# Mutating a minibinder against a Moraxella EexN family lipoprotein

The target is an EexN family lipoprotein from Moraxella, or possibly one domain of it. The site is a mostly helical stretch, polar at one end and hydrophobic at the other, which a 74-residue minibinder faces with two helices.

Target sequence: MKKLAIFTITLLSLTACKQETYTVDFLKENEQKRNEVLEACKQNKQSDENCNNANEAQTRIKSEEFKKSMFEKPNSK

Starting binder: SNLSDESKKALAEAIKRIALAQFDELIEINKNGGEGPTTEIVKGAKNKRDIAQIVNKEMDKIAESTEKAVAALQ

The two are predicted to dock like this:
Amino acid sequence: MKKLAIFTITLLSLTACKQETYTVDFLKENEQKRNEVLEACKQNKQSDENCNNANEAQTRIKSEEFKKSMFEKPNSK
Amino acid sequence: SNLSDESKKALAEAIKRIALAQFDELIEINKNGGEGPTTEIVKGAKNKRDIAQIVNKEMDKIAESTEKAVAALQ
Repeated sequence: MKKLAIFTITLLSLTACKQETYTVDFLKENEQKRNEVLEACKQNKQSDENCNNANEAQTRIKSEEFKKSMFEKPNSK
Repeated sequence: SNLSDESKKALAEAIKRIALAQFDELIEINKNGGEGPTTEIVKGAKNKRDIAQIVNKEMDKIAESTEKAVAALQ
């Protein structure tokens, strides 16, 4: 009886608890986690929700970086 | 020069503003997974990851092209 319970708990943890959910805002602020999630997405090792959120975060970061590069540079003349 | 400094500045601003509008559209295409009203740029994508790769690659192209065009106006 006890050995069956151990098997059941182990199988459930492998299937149910591997994925934390990350928000778009968190992934915008955490470049390391964002890249980690995006890489896991390429390997099909990440949830659809986290992959969608990481990709959205990346597109927003690219837009913000472009704005910074193009509009903050040079008015000093 | 043939173009005034004011004209070069106005053209550079227009080019940057066009790029921002393109980014806004690309962000929206990525968010809706290509299911929205305009999906021509992601035609042929097999899944949301393909859409995201196309969108992110296109944003990189637009950023680079815009930077070069603006630099050429200097």

All structures and mutation effects below are computed, not measured. Mutations always refer to the binder.

## 1. F23M + K31R

In the first helix, Phe23 rests against target Ser63 and Phe66, while Lys31 touches target Glu56 near the like-charged Arg60. The pair gives a predicted gain and becomes the best design so far. Met23 keeps only Phe66, and Arg31 keeps Glu56 without the close approach to Arg60. Less repulsion may help, but neither mutation is isolated.

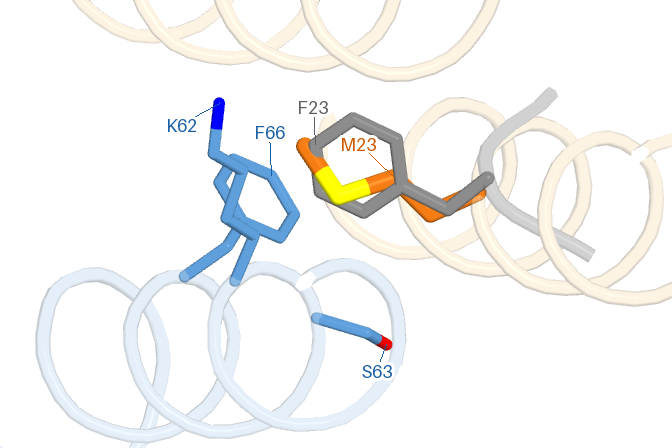
F23M beside target Lys62, Ser63 and Phe66, with the old side chain gray, the new one orange and target residues blue. These views use one predicted model apiece and draw its polar contacts as dashes; the discussion ignores those that don't recur across predictions.

## 2. R31N + N56G

Arg31 touches target Glu56. Asn56, in the second helix, meets target Gln58 and hydrogen-bonds to Lys62. This variant comes out behind in the prediction. Asn31 still reaches Glu56, but Gly56 only grazes Lys62. Glycine may cost both contact and helix stability.

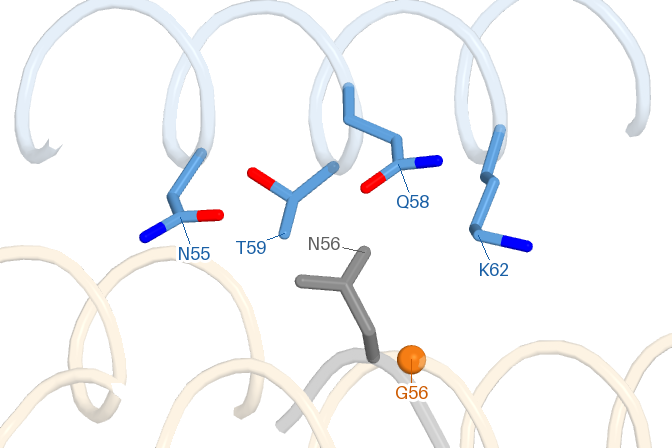
N56G with target Asn55, Gln58, Thr59 and Lys62.

## 3. D24E + E40T

Asp24 just brushes target Ser63, and Glu40, in a loop, has no consistent partner. The calculation favors the variant, so both mutations carry forward. The contacts are essentially unchanged and do not explain why.

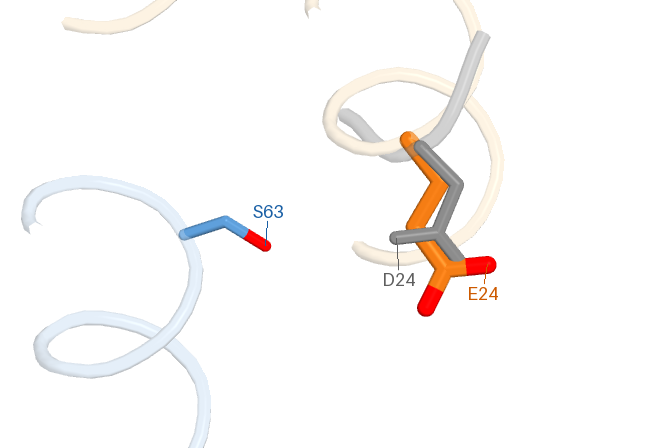
D24E near target Ser63.

## 4. A19Y + D60A

Ala19 sits against target Phe66, and Asp60 forms a salt bridge with target Lys62. The result is a large predicted loss. Tyr19 hardly meets Phe66, Ala60 has no partner, and the first helix loses its contacts with target Thr59 and Arg60. Either an oversized ring or the missing bridge could be responsible.

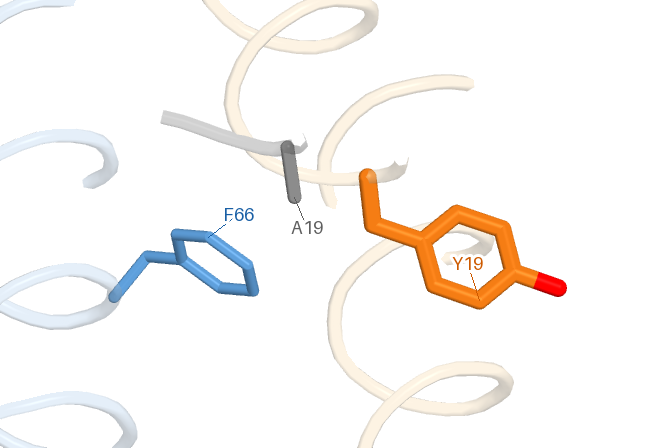
A19Y next to target Phe66.

## 5. K48Y + N56T

Lys48 skims target Asn52, while Asn56 contacts target Gln58 and hydrogen-bonds to Lys62. The variant underperforms in silico. Tyr48 reaches target Asp48, Cys51 and Asn52, but binder Arg49 loses its bonds to Cys41 and Asp48, and Thr56 retains only a Lys62 contact. The tyrosine may be displacing a more useful neighbor.

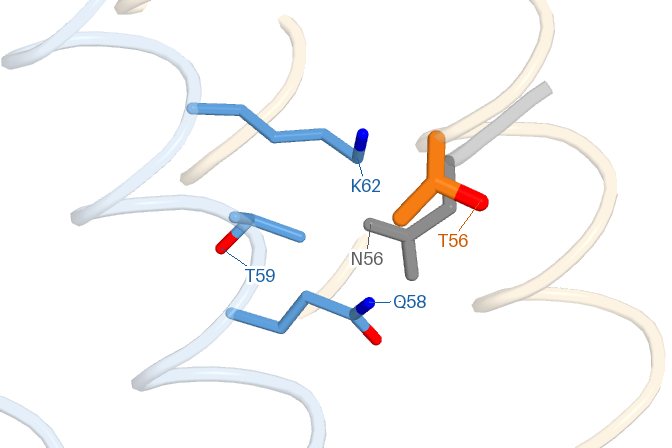
N56T with target Gln58, Thr59 and Lys62.

## 6. R31Y + A63L

Arg31 now only grazes target Glu56 and Arg60, and Ala63 lies against target Phe66. Together these mutations are predicted to be very harmful. Tyr31 makes little contact, Leu63 still meets Phe66, and binder Ile27 trades target Thr59 for Ser63. The extra bulk may shift how the helices sit.

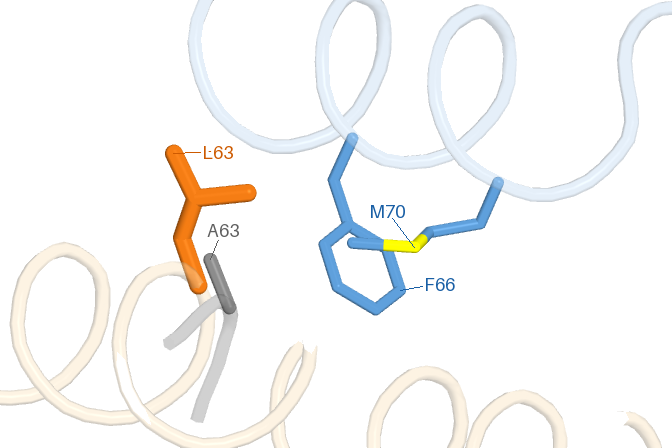
A63L beside target Phe66 and Met70.

## 7. E24Q + E67D

Glu24 lightly touches target Ser63, and Glu67 leans on target Met70. The prediction is about level, and neither mutation is kept. Gln24 is just as peripheral, and the shorter Asp67 scarcely reaches Met70, suggesting that neither position bears much load.

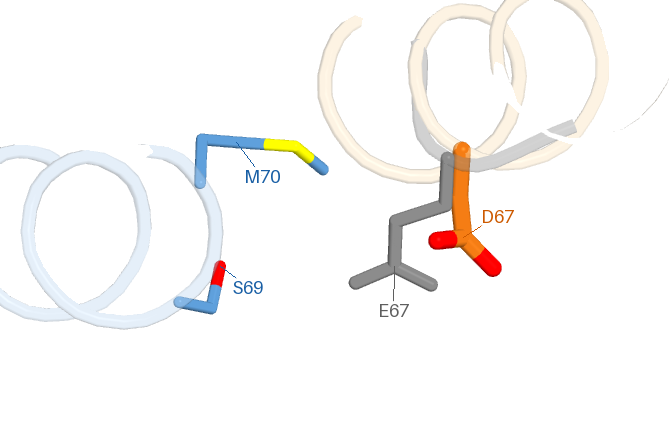
E67D near target Ser69 and Met70.

## 8. L20E

Leu20 nestles among target Phe66, Lys67 and Phe71. The swap is predicted to be harmless, but no improvement, so leucine stays. Glu20 gives up Phe66, while binder Glu24 gains a salt bridge with Lys67. That pairing may offset the lost hydrophobic contact.

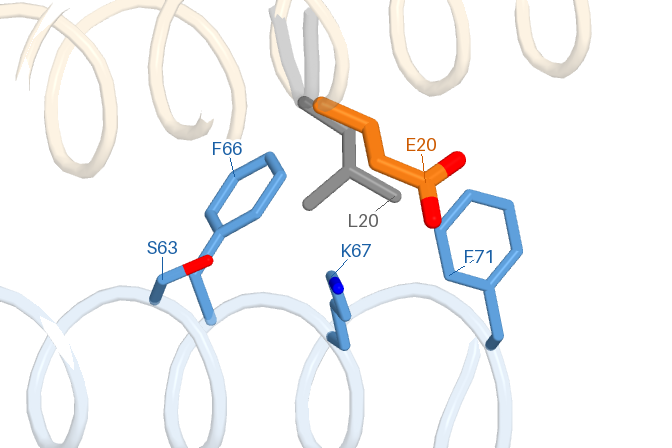
L20E among target Ser63, Phe66, Lys67 and Phe71.

## 9. N56L

Asn56 lies against target Gln58 and Lys62, hydrogen-bonding to the latter. Leucine comes out ahead in the prediction and joins the best design so far. It keeps both neighbors and adds target Thr59, while binder Arg31 forms a salt bridge with target Glu56. Covering the carbon-rich parts of these polar side chains seems to be worth more than the hydrogen bonds.

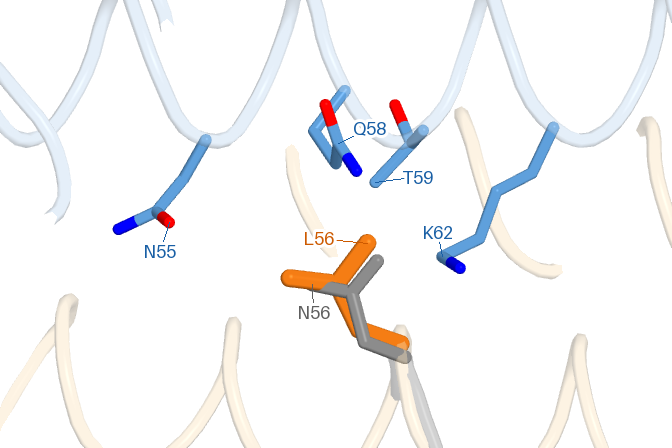
N56L with target Asn55, Gln58, Thr59 and Lys62.

## 10. K16M + D60S

Lys16 contacts target Met70 and Phe71 and hydrogen-bonds to the Met70 backbone. Asp60 pairs with target Lys62. The calculation strongly disfavors this variant. Met16 keeps the packing but not the hydrogen bond, Ser60 offers only a neutral hydrogen bond, and binder Arg49 loses its bonds to target Cys41 and Asp48. Both variants that remove Asp60 fare badly, which implicates its charge, though each carries a second mutation.

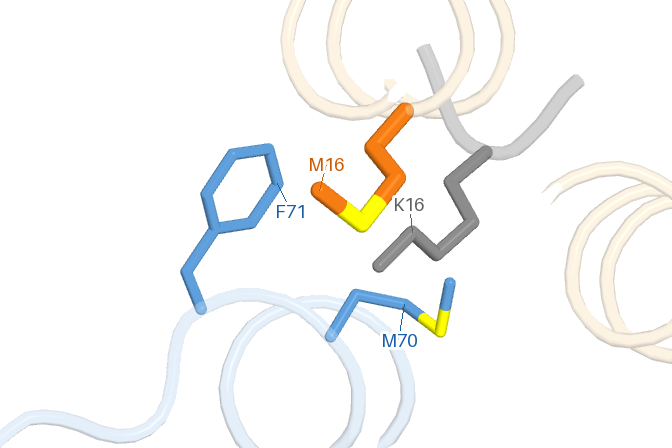
K16M beside target Met70 and Phe71.

## 11. R49A + T66E

Arg49 hydrogen-bonds to the backbone of target Cys41 and Gln46, forms a salt bridge with Asp48 and touches Cys51. Thr66 meets target Phe66 and Met70. A large predicted loss follows. Ala49 loses that whole network, Glu66 keeps only Phe66, and binder Lys16 loses its hydrogen bond. Both ends of the interface are disturbed, so either mutation could matter.

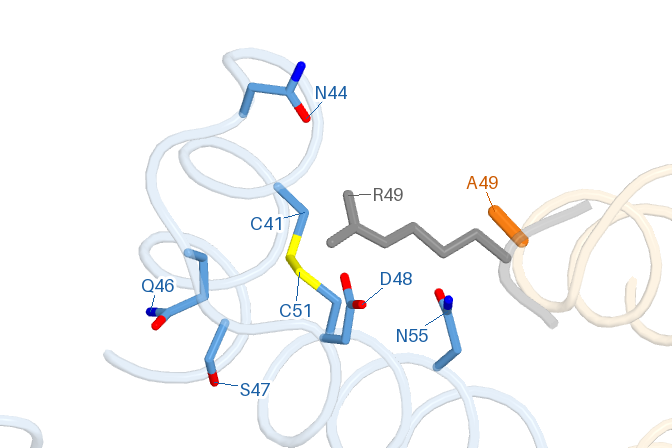
R49A with target Cys41, Gln46, Asp48, Cys51 and nearby residues.

## 12. A52Y + A63V

Ala52 faces target Asn55, and Ala63 faces target Phe66. In silico, the pair underperforms. Val63 keeps Phe66, and Tyr52 adds target Cys51 and hydrogen bonds to Asn52, but binder Arg49 loses Cys41 and Cys51. As with Tyr48, new contacts may come at the arginine's expense.

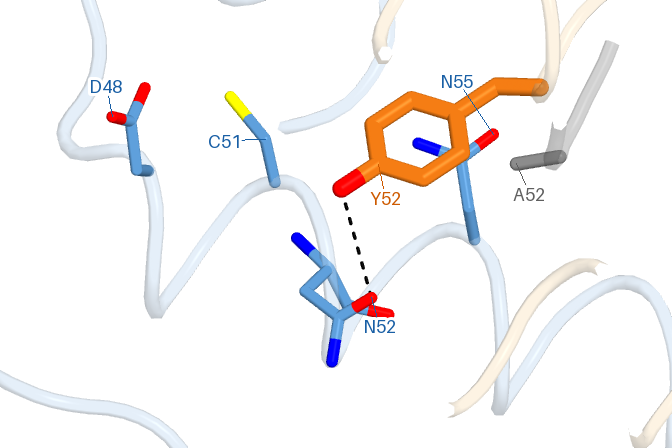
A52Y with target Asp48, Cys51, Asn52 and Asn55.

## 13. M23F + L56N

Met23 touches target Phe66, and Leu56 spans target Gln58, Thr59 and Lys62. Restoring the starting residues puts the design far behind in the prediction. Phe23 regains target Ser63, while Asn56 recovers its Lys62 hydrogen bonds but loses Thr59. This agrees with variant 9, although the share due to position 23 is unknown.

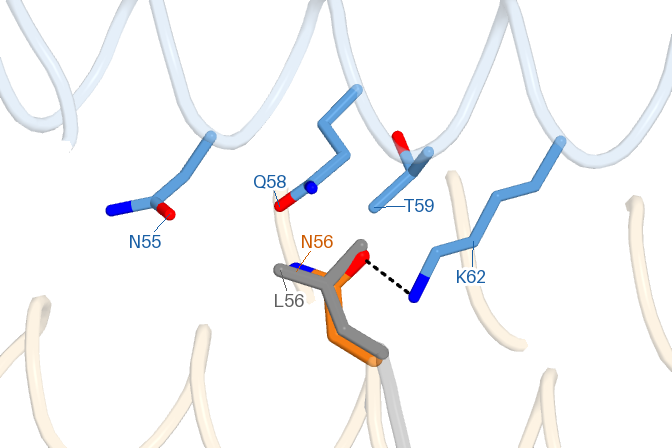
L56N with target Asn55, Gln58, Thr59 and Lys62.

## 14. L56F

Leu56 again starts against target Gln58, Thr59 and Lys62. The calculation sees little difference, and leucine is retained. Phe56 covers the same three residues plus Asn55, so this spot apparently has room for a ring without rewarding it.

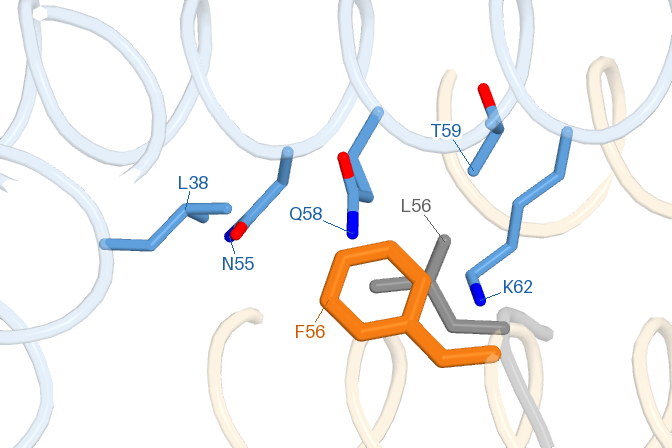
L56F with target Leu38, Asn55, Gln58, Thr59 and Lys62.

## 15. R49H + L56M

Arg49 links target Cys41, Gln46, Asp48 and Cys51, while Leu56 covers target Gln58, Thr59 and Lys62. The combination is predicted to be harmful. His49 touches only target Lys42, and Met56 misses Thr59. Histidine probably lacks the reach and charge for the network, though the methionine may contribute too.

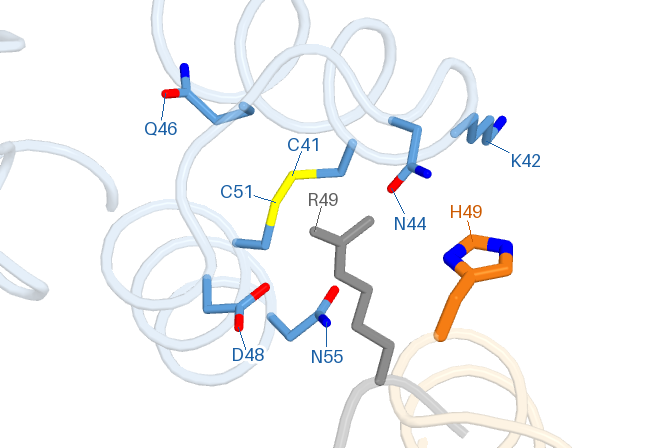
R49H with target Cys41, Lys42, Gln46, Asp48 and Cys51.

## 16. M59Q + T66Y

Met59 lies across target Thr59, Lys62 and Ser63, and Thr66 contacts target Phe66 and Met70. The calculation disfavors the pair. Gln59 gains a hydrogen bond to the Thr59 backbone but loses Ser63. Tyr66 keeps both partners, yet binder Arg17 and Leu20 lose target Phe71, perhaps because the ring crowds that end.

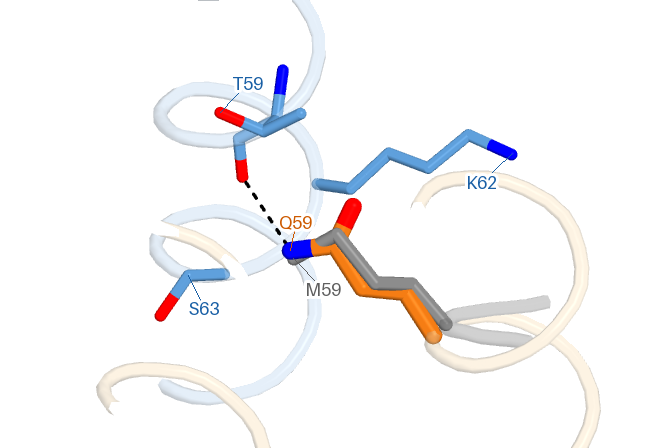
M59Q with target Thr59, Lys62 and Ser63.

## What this target wants

The best design overall is variant 9, carrying F23M + D24E + K31R + E40T + N56L. It is far ahead of the start in the prediction, with a confidently modelled interface.

Final binder: SNLSDESKKALAEAIKRIALAQMEELIEINRNGGEGPTTTIVKGAKNKRDIAQIVLKEMDKIAESTEKAVAALQ

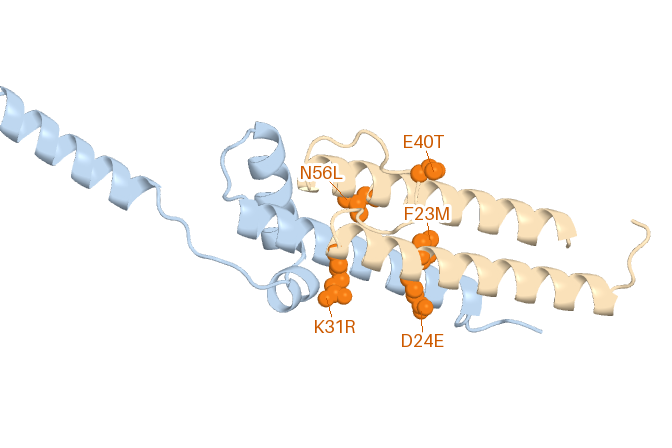
The final complex, with the target pale blue, the binder pale orange and side chains that differ from the start as orange spheres.

The predictions favor a sizable hydrophobic side chain at binder position 56, leucine or phenylalanine, reaching target Gln58, Thr59 and Lys62. This is the clearest preference, since single mutations support it.

The evidence from paired mutations is less direct. It favors keeping binder Arg49 for target Asp48 and the nearby backbone, Asp60 for target Lys62, and Lys16 for the target Met70 backbone. Binder Met59 covers the middle of the site and Arg31 pairs with target Glu56, while Ala19, Met23, Ala63 and Thr66 surround target Phe66 with small or flexible side chains. Binder positions 20, 24 and 67 tolerate the changes tried.

The calculations argue against stripping those charged contacts, adding bulk around target Phe66, or placing tyrosine at binder position 48 or 52, where it appears to disturb Arg49.